Biochemist: The target is a DUF2849 domain-containing protein from Nisaea.

Target sequence: MKEKNQVMTANRLGDGAVVYLAEDDDWVLSLDAAEIAESEEEAIRLEERAGLAMKQQKVVGPYLFAVSVTGEYVAPISQREIIRAAGPTVGTDLPETTPLR

Starting minibinder sequence: ESIEERIRRIYYVLERFAKRVKKGALRRYQLEDILMLLSAYEKQLNELVPEGEEDEEEYSESVLYYARRVRNVIRKLRREIRAALAQ

Folding the sequences together gives this model.
Amino acid sequence: MKEKNQVMTANRLGDGAVVYLAEDDDWVLSLDAAEIAESEEEAIRLEERAGLAMKQQKVVGPYLFAVSVTGEYVAPISQREIIRAAGPTVGTDLPETTPLR
Amino acid sequence: ESIEERIRRIYYVLERFAKRVKKGALRRYQLEDILMLLSAYEKQLNELVPEGEEDEEEYSESVLYYARRVRNVIRKLRREIRAALAQ
């Protein structure tokens, strides 16, 4: 039975940017730097950490989405999440977003 | 950070959103993201200055002024974004 690969995303409250949950409760602009949950247990831990970030008013609207991992490449499965990860976001189009190429 | 500073920060973020919505170049997911953010900012504002409470001893005139401005901008943006999403 295949384990589902998932990433936690949200919008950062300070500027509205699309962000992804990474190590050490950091929220990064690039999907490439995001922590990937490879099991239901790891996904639950991402949800718990995102819930705390929401209570701390760091982010809004956190949710898990599925990614495909091929070698070192991480890509969202859904087209909506591919477009959302490519930016620009409503809050920023600055250097920590995915490069134009 | 004071209540006034927090409300002013919300106001400046809303100004940036308003400019982008006015330009009309936003994708649907960006408009949907803004709607979600507007609801979050409204919740934050209501926690700081509950709607319908206008006790001058508790809040300065500046705080009440900016609270009303933020509420008005949120209302206007919701209308504009919902109209854009309907197209």

Structural biologist: All structures and effects on binding here are computed predictions, untested by experiment.

Biochemist: What does R16Y+F17M do in the binder's first helix?

Structural biologist: R16 grazes the target's D15 and G91, and F17 rests on its V90. The mutant underperforms the starting design in silico. Y16 hydrogen-bonds to target D93 and lies against L94, while M17 hardly reaches V90. The new contacts apparently fail to make up for the lost charge or ring, so the start remains the working design.

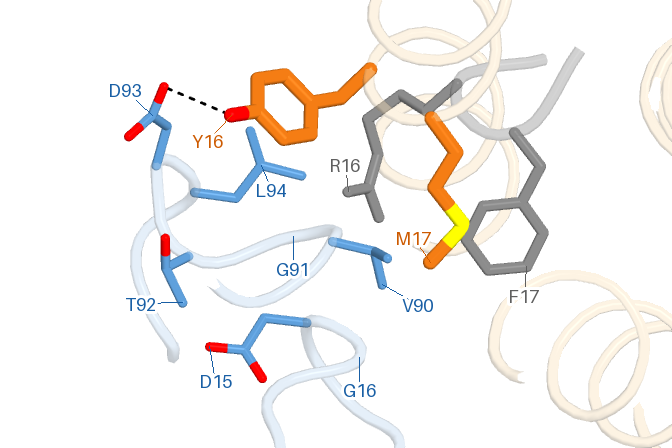
R16Y+F17M near target D15, V90, G91, D93 and L94, with old side chains gray, new ones orange and target residues blue. Each close-up shows one of several predicted models, with close polar atoms joined by dashes; the text follows the consensus of the predictions, so the two can differ.

Biochemist: And Q30H+M36L, in the second helix?

Structural biologist: Q30 hydrogen-bonds to the target's P88 backbone and touches V90, while M36 spans target N11, V60 and G61. This mutant is far superior by the score and becomes the working design. H30 keeps the bond and also presses against P88, while L36 retains only V60. Binder Y29 shifts from target R84 to R80, and binder R20 loses its backbone bonds. The ring may fit this target loop better than glutamine, though neither change is tested alone.

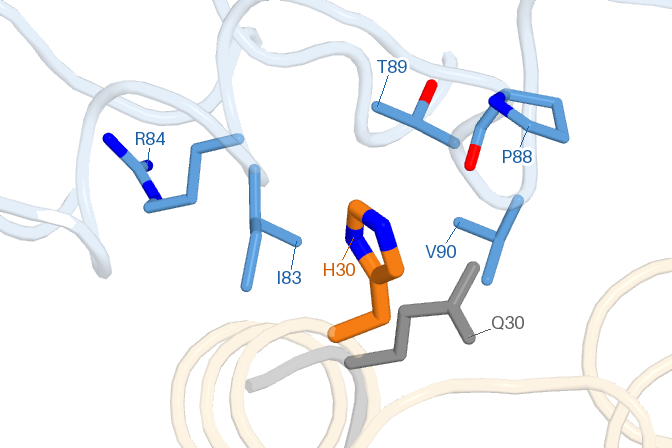
Q30H among target I83, R84, P88, T89 and V90.

Biochemist: What happens with F17M+H30L?

Structural biologist: F17 sits on target V90, and H30 has its bond to target P88. The score is essentially unchanged, so the working design stays. M17 skims target G16, L30 leans on target R84, and binder E47 loses its bond to target Q57. The P88 bond looks dispensable, perhaps because leucine's packing substitutes for it.

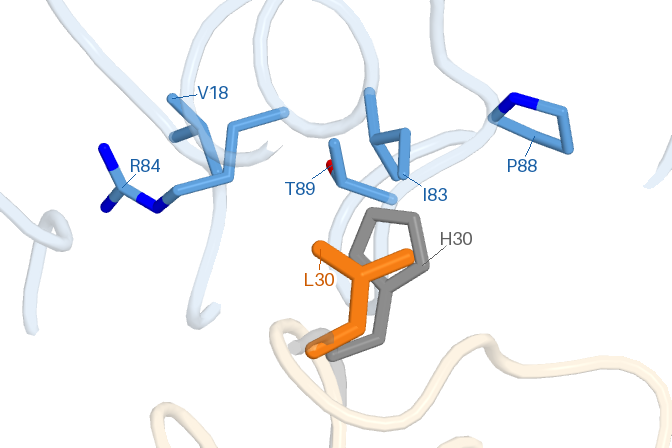
H30L beside target I83, R84, P88 and T89.

Biochemist: How about Y12K+F17M, both in the first helix?

Structural biologist: Y12 has no lasting target contact, and F17 covers target V90. The mutant ties with the working design in silico and is not kept. K12 also finds no steady partner, and M17 holds on to V90 here, so little changes at either position.

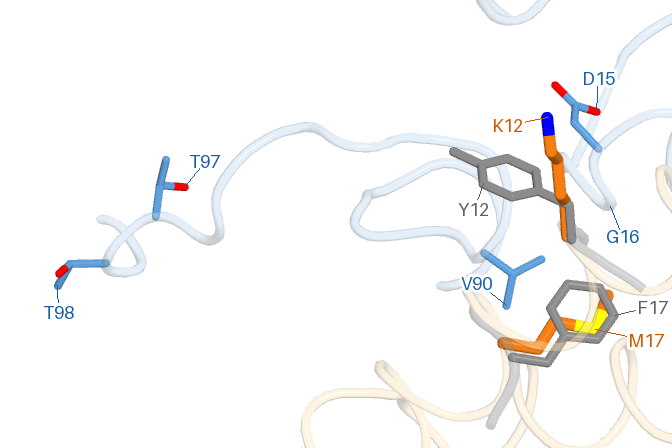
Y12K+F17M with target D15, G16, V90, T97 and T98.

Biochemist: What about R9W+R27I?

Structural biologist: R9, in the first helix, hydrogen-bonds to the target's P99 backbone and touches L100. R27, in the binder's loop, lies against target I83. The pair underperforms badly in silico. I27 still meets I83, but W9 settles on target G14 instead. Losing the P99 bond may matter, as may removing positive charge.

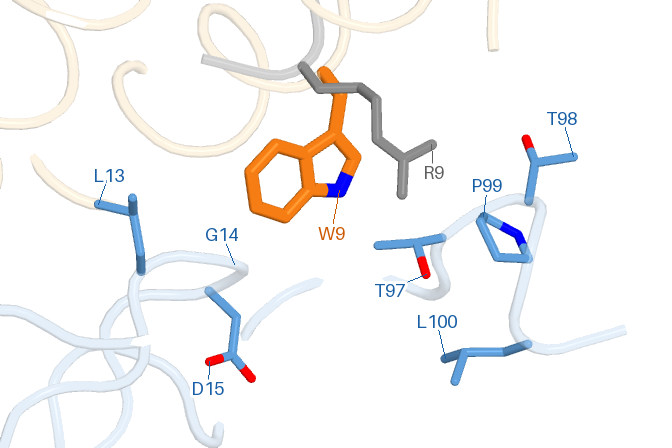
R9W near target G14, P99 and L100.

Biochemist: And F17M+L36M?

Structural biologist: F17 contacts target V90, and L36 target V60. By the score it is a draw, and the working design stands. M17 only brushes target G16, while M36 regains target N11 and G61. That broader reach brings no evident benefit, which hints that Q30H drove the earlier gain.

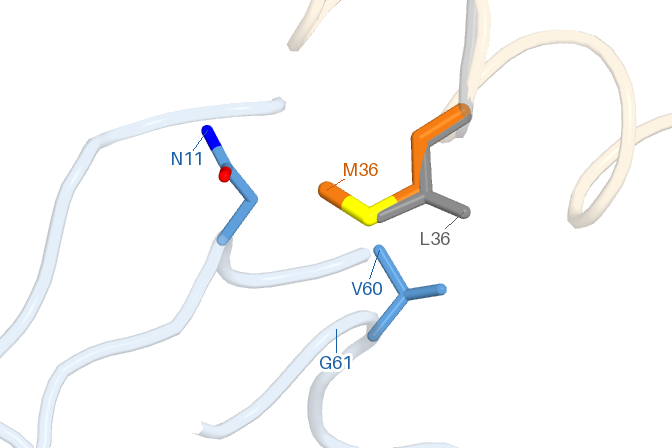
L36M by target N11, V60 and G61, with the old binder laid onto the new pose.

Biochemist: What comes of R9F+R16I?

Structural biologist: R9 engages the target's P99 and L100, and R16 now lies along its L94. The mutant is far inferior by the score. It has no reliable placement on the target, so new contacts cannot be read. Hydrophobic side chains cannot replace arginine's charge or hydrogen bonding, which may be the problem.

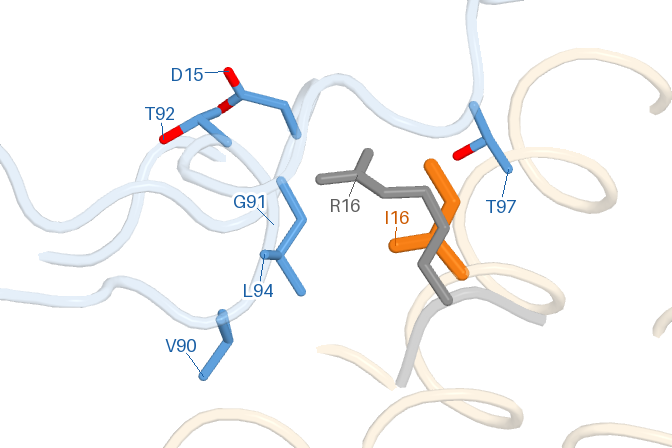
R16I near target D15, V90, G91 and L94.

Biochemist: How does Y41D+E47S fare, further along the second helix?

Structural biologist: Y41 nestles against target L13 and hydrogen-bonds to its backbone, and E47 bonds to target Q57. In silico the mutant underperforms by a wide margin, and its binding mode is uncertain. Aspartate probably lacks both the reach and the nonpolar surface of tyrosine, though the shorter serine may contribute.

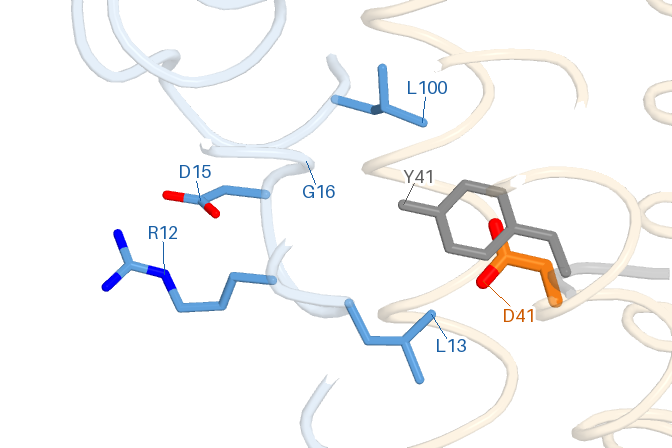
Y41D beside target R12, L13, D15 and G16.

Biochemist: And F17G+I34V?

Structural biologist: Both face target V90, F17 closely and I34 lightly from the second helix. The result is far inferior by the score. V34 sits against V90, but G17 scarcely meets it. Glycine removes the side chain and tends to destabilize helices, either of which could explain the drop.

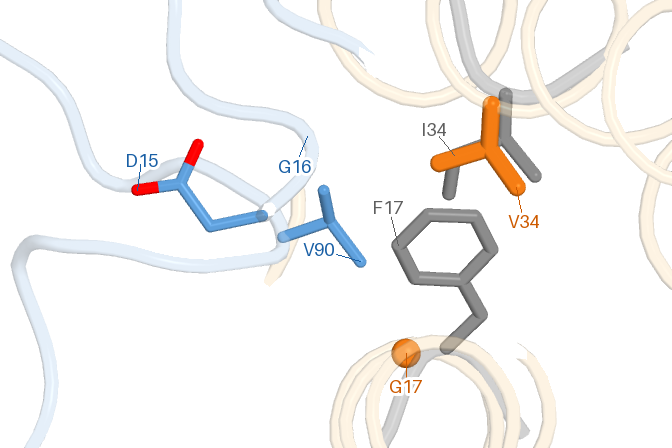
F17G+I34V with target D15, G16 and V90.

Biochemist: What does V13I+Y29E do?

Structural biologist: V13, in the first helix, touches target D15. Y29, early in the second, lies against R80 and I83 on a target helix. This mutant outperforms the working design in silico and replaces it. I13 only skims target L13, G14 and D15, E29 keeps the tyrosine's partners, and binder R20 regains a bond to the target's T89 backbone. A negative charge may suit this arginine-rich patch, although E29 shows no salt bridge and I13 could share the credit.

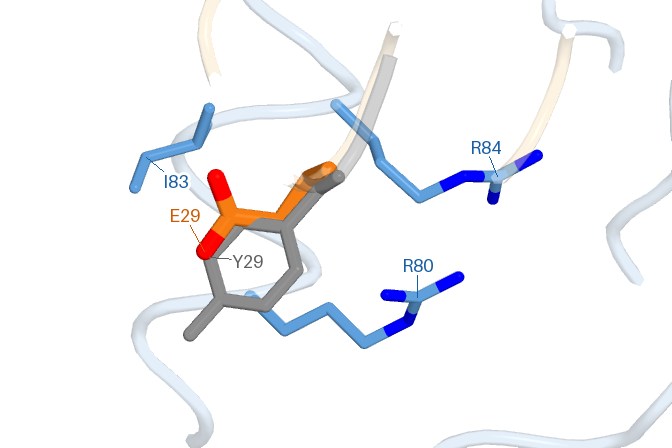
Y29E against target R80, I83 and R84.

Biochemist: On that background, what about F17M+A25R?

Structural biologist: F17 still rests on target V90, while A25, in the binder's loop, has no stable contact. The two designs come out about level in silico, so neither change is kept. M17 grazes target G16, and R25 finds no steady partner, which probably leaves its charge little to contribute.

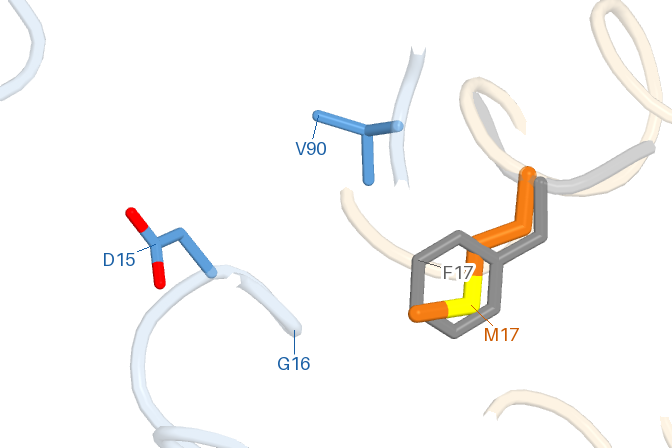
F17M near target D15, G16 and V90.

Biochemist: And E29D+D33L?

Structural biologist: E29 touches target R80 and I83. D33, one helical turn on, forms salt bridges with the target's R80 and R84 and hydrogen-bonds to its N11. The mutant underperforms severely in silico, with no dependable pose. Leucine can make none of those polar interactions, a likely cause, though shortening binder residue 29 may add to it.

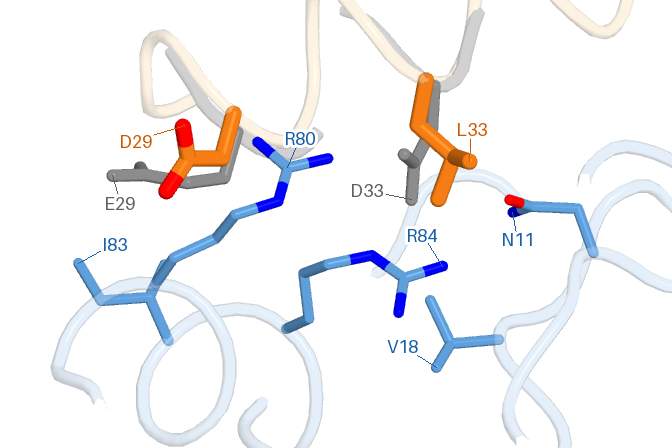
E29D+D33L near target N11, R80, I83 and R84, with the mutant laid onto the earlier design's pose.

Biochemist: What happens with E29Y+H30Q, which restores two starting residues?

Structural biologist: E29 meets target R80 and I83. H30 now fits against the target's R84, T89 and V90 while bonding to its P88 backbone. By the score, the reversal is far inferior. Both new residues bond to that backbone, with Y29 touching I83 and R84 and Q30 touching V90, but binder D33 loses its salt bridge to target R80. Backbone bonds apparently do not compensate for the lost charge pairing and histidine packing.

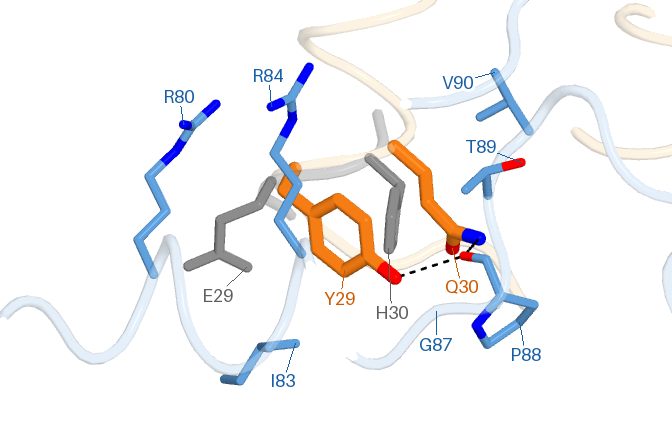
E29Y+H30Q among target R80, I83, R84, P88 and V90.

Biochemist: How about E29V+L36Y?

Structural biologist: E29 lies on target R80 and I83, and L36 on target V60. This one underperforms in silico. V29 keeps both contacts and adds target R84, while Y36 barely reaches V60. The cost could come from the missing charge, a ring poorly shaped for that spot, or both.

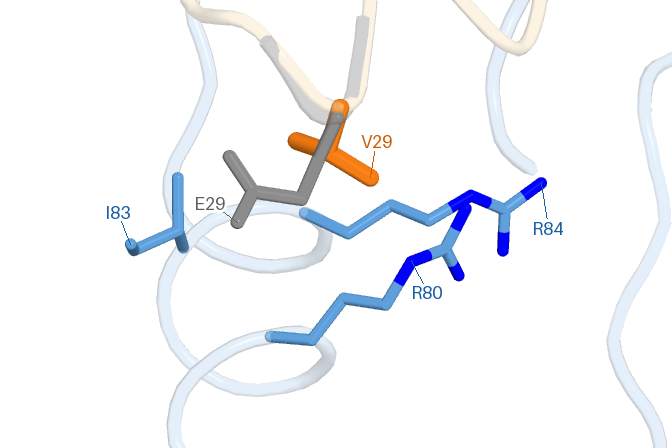
E29V against target R80, I83 and R84.

Biochemist: And R16L+H30Q?

Structural biologist: R16 now hydrogen-bonds to the target's G91 backbone, and H30 engages its R84, P88, T89 and V90. The mutant proves far inferior by the score. L16 trades that bond for contact with target L94, and Q30 keeps only the P88 bond. This again suggests that packing matters at binder position 30, although the lost arginine may count too.

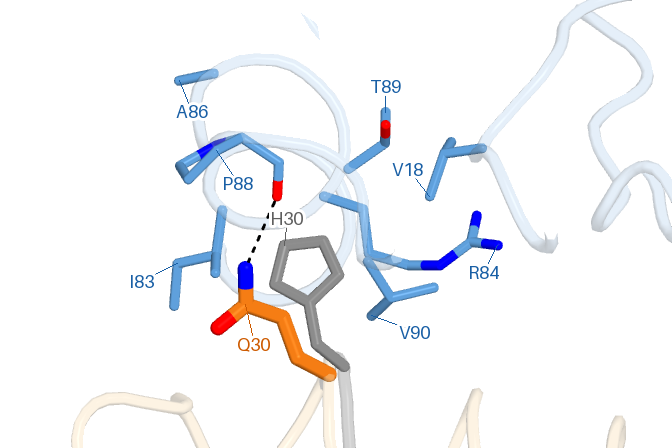
H30Q beside target R84, P88, T89 and V90.

Biochemist: What does R6Q+D33Q do?

Structural biologist: R6, in the first helix, just brushes target Q57, whereas D33 links target N11, R80 and R84. The pair underperforms heavily in silico and cannot be placed with confidence. Glutamine can hydrogen-bond but cannot form salt bridges, so the lost aspartate is the likelier cause.

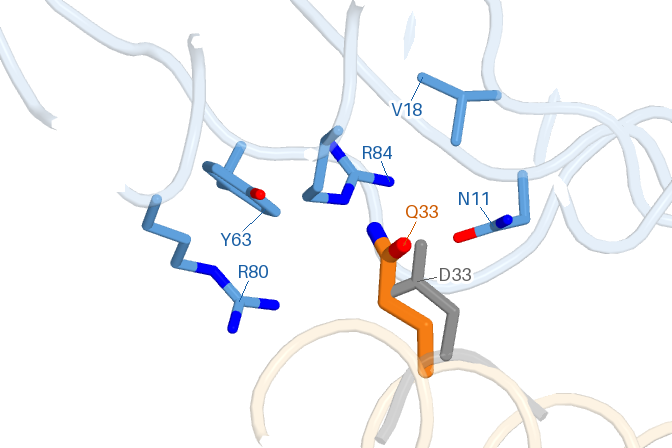
D33Q near target N11, R80 and R84, with the mutant laid onto the earlier design's pose.

Biochemist: What about E29F+D33E?

Structural biologist: E29 contacts target R80 and I83, and D33 holds target N11, R80 and R84. The score marks this mutant as far inferior. F29 lies across R80, I83 and R84. E33 keeps N11 and R84 but no longer pairs with R80, and binder E32 loses its R80 salt bridge too. Charge alone seems insufficient at binder position 33, where extra length may disturb the network, though F29 could also be responsible.

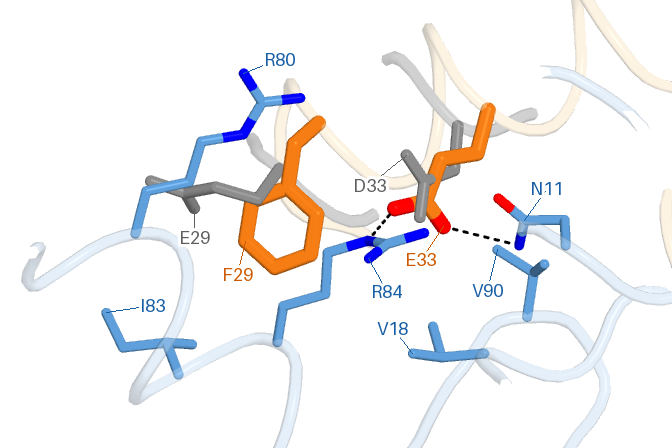
E29F+D33E among target N11, R80, I83 and R84.

Biochemist: And I34V+Y41A?

Structural biologist: I34 touches target V90, and Y41 holds target L13 through packing and a backbone bond. In silico the mutant underperforms sharply, leaving no trustworthy pose. Alanine removes both ring and hydroxyl, so I suspect that change more, although valine also trims the nonpolar surface facing V90.

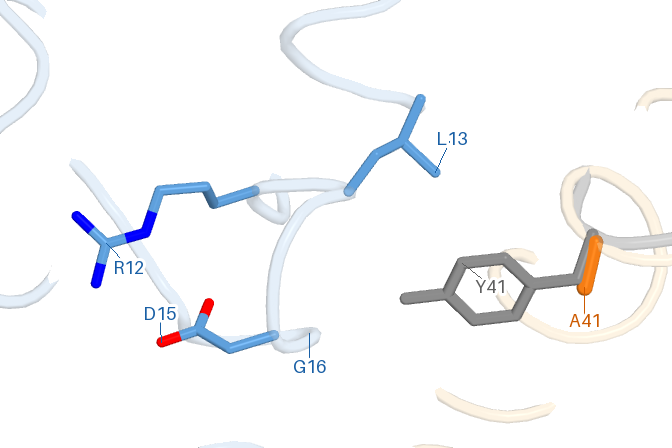
Y41A near target R12, L13, D15 and G16, with the mutant laid onto the earlier design's pose.

Biochemist: How does D33E+E47Y fare?

Structural biologist: D33 joins target N11, R80 and R84, while E47 now only grazes target Q57. The mutant is far inferior by the score. E33 keeps R84 alone, and Y47 has no steady contact. Since E47 touches so little, the result points toward aspartate's shorter reach being important at binder position 33.

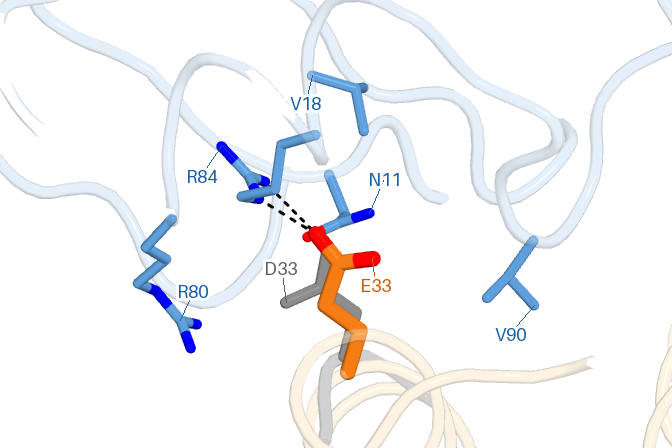
D33E beside target N11, R80 and R84.

Biochemist: Which design is best overall?

Structural biologist: The working design carrying V13I+Y29E+Q30H+M36L. It far outperforms the start in silico, and its interface is predicted with confidence.

Its sequence: ESIEERIRRIYYILERFAKRVKKGALRREHLEDILLLLSAYEKQLNELVPEGEEDEEEYSESVLYYARRVRNVIRKLRREIRAALAQ

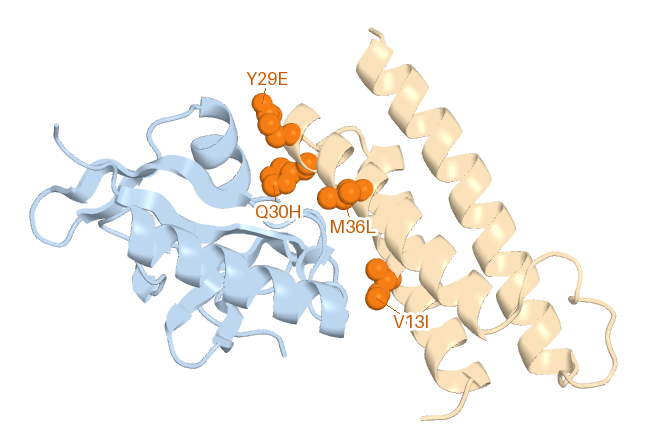
The whole final complex, with the target pale blue, the binder pale orange and the side chains that differ from the start as orange spheres.

Biochemist: What does this target want from a binder?

Structural biologist: The predictions favor an interface carried by the binder's second helix, although paired changes make each residue's role an inference. Facing the target's R80 and R84, they favor an acidic binder cluster of E29, E32 and especially D33, which also bonds to target N11. Binder position 30 suits a side chain that packs by the target's R84 and P88, with histidine favored over glutamine and leucine tolerated in the one background tried. Binder L36, L37 and A40 supply nonpolar cover for target V60, and binder Y41 offers a ring and a hydrogen bond to target L13.

In the first helix, they favor keeping arginines at 9 and 16, with R20 reaching the target's T89 and V90 backbone and its D93. Binder position 17 accepts phenylalanine or methionine near target V90, which binder I34 also covers. The changes to avoid, judging by the mutants that underperform in silico, are replacing D33 even with glutamate, shrinking Y41, putting glycine at 17, removing the charge at 29, and exchanging R9 or R16 for hydrophobic residues.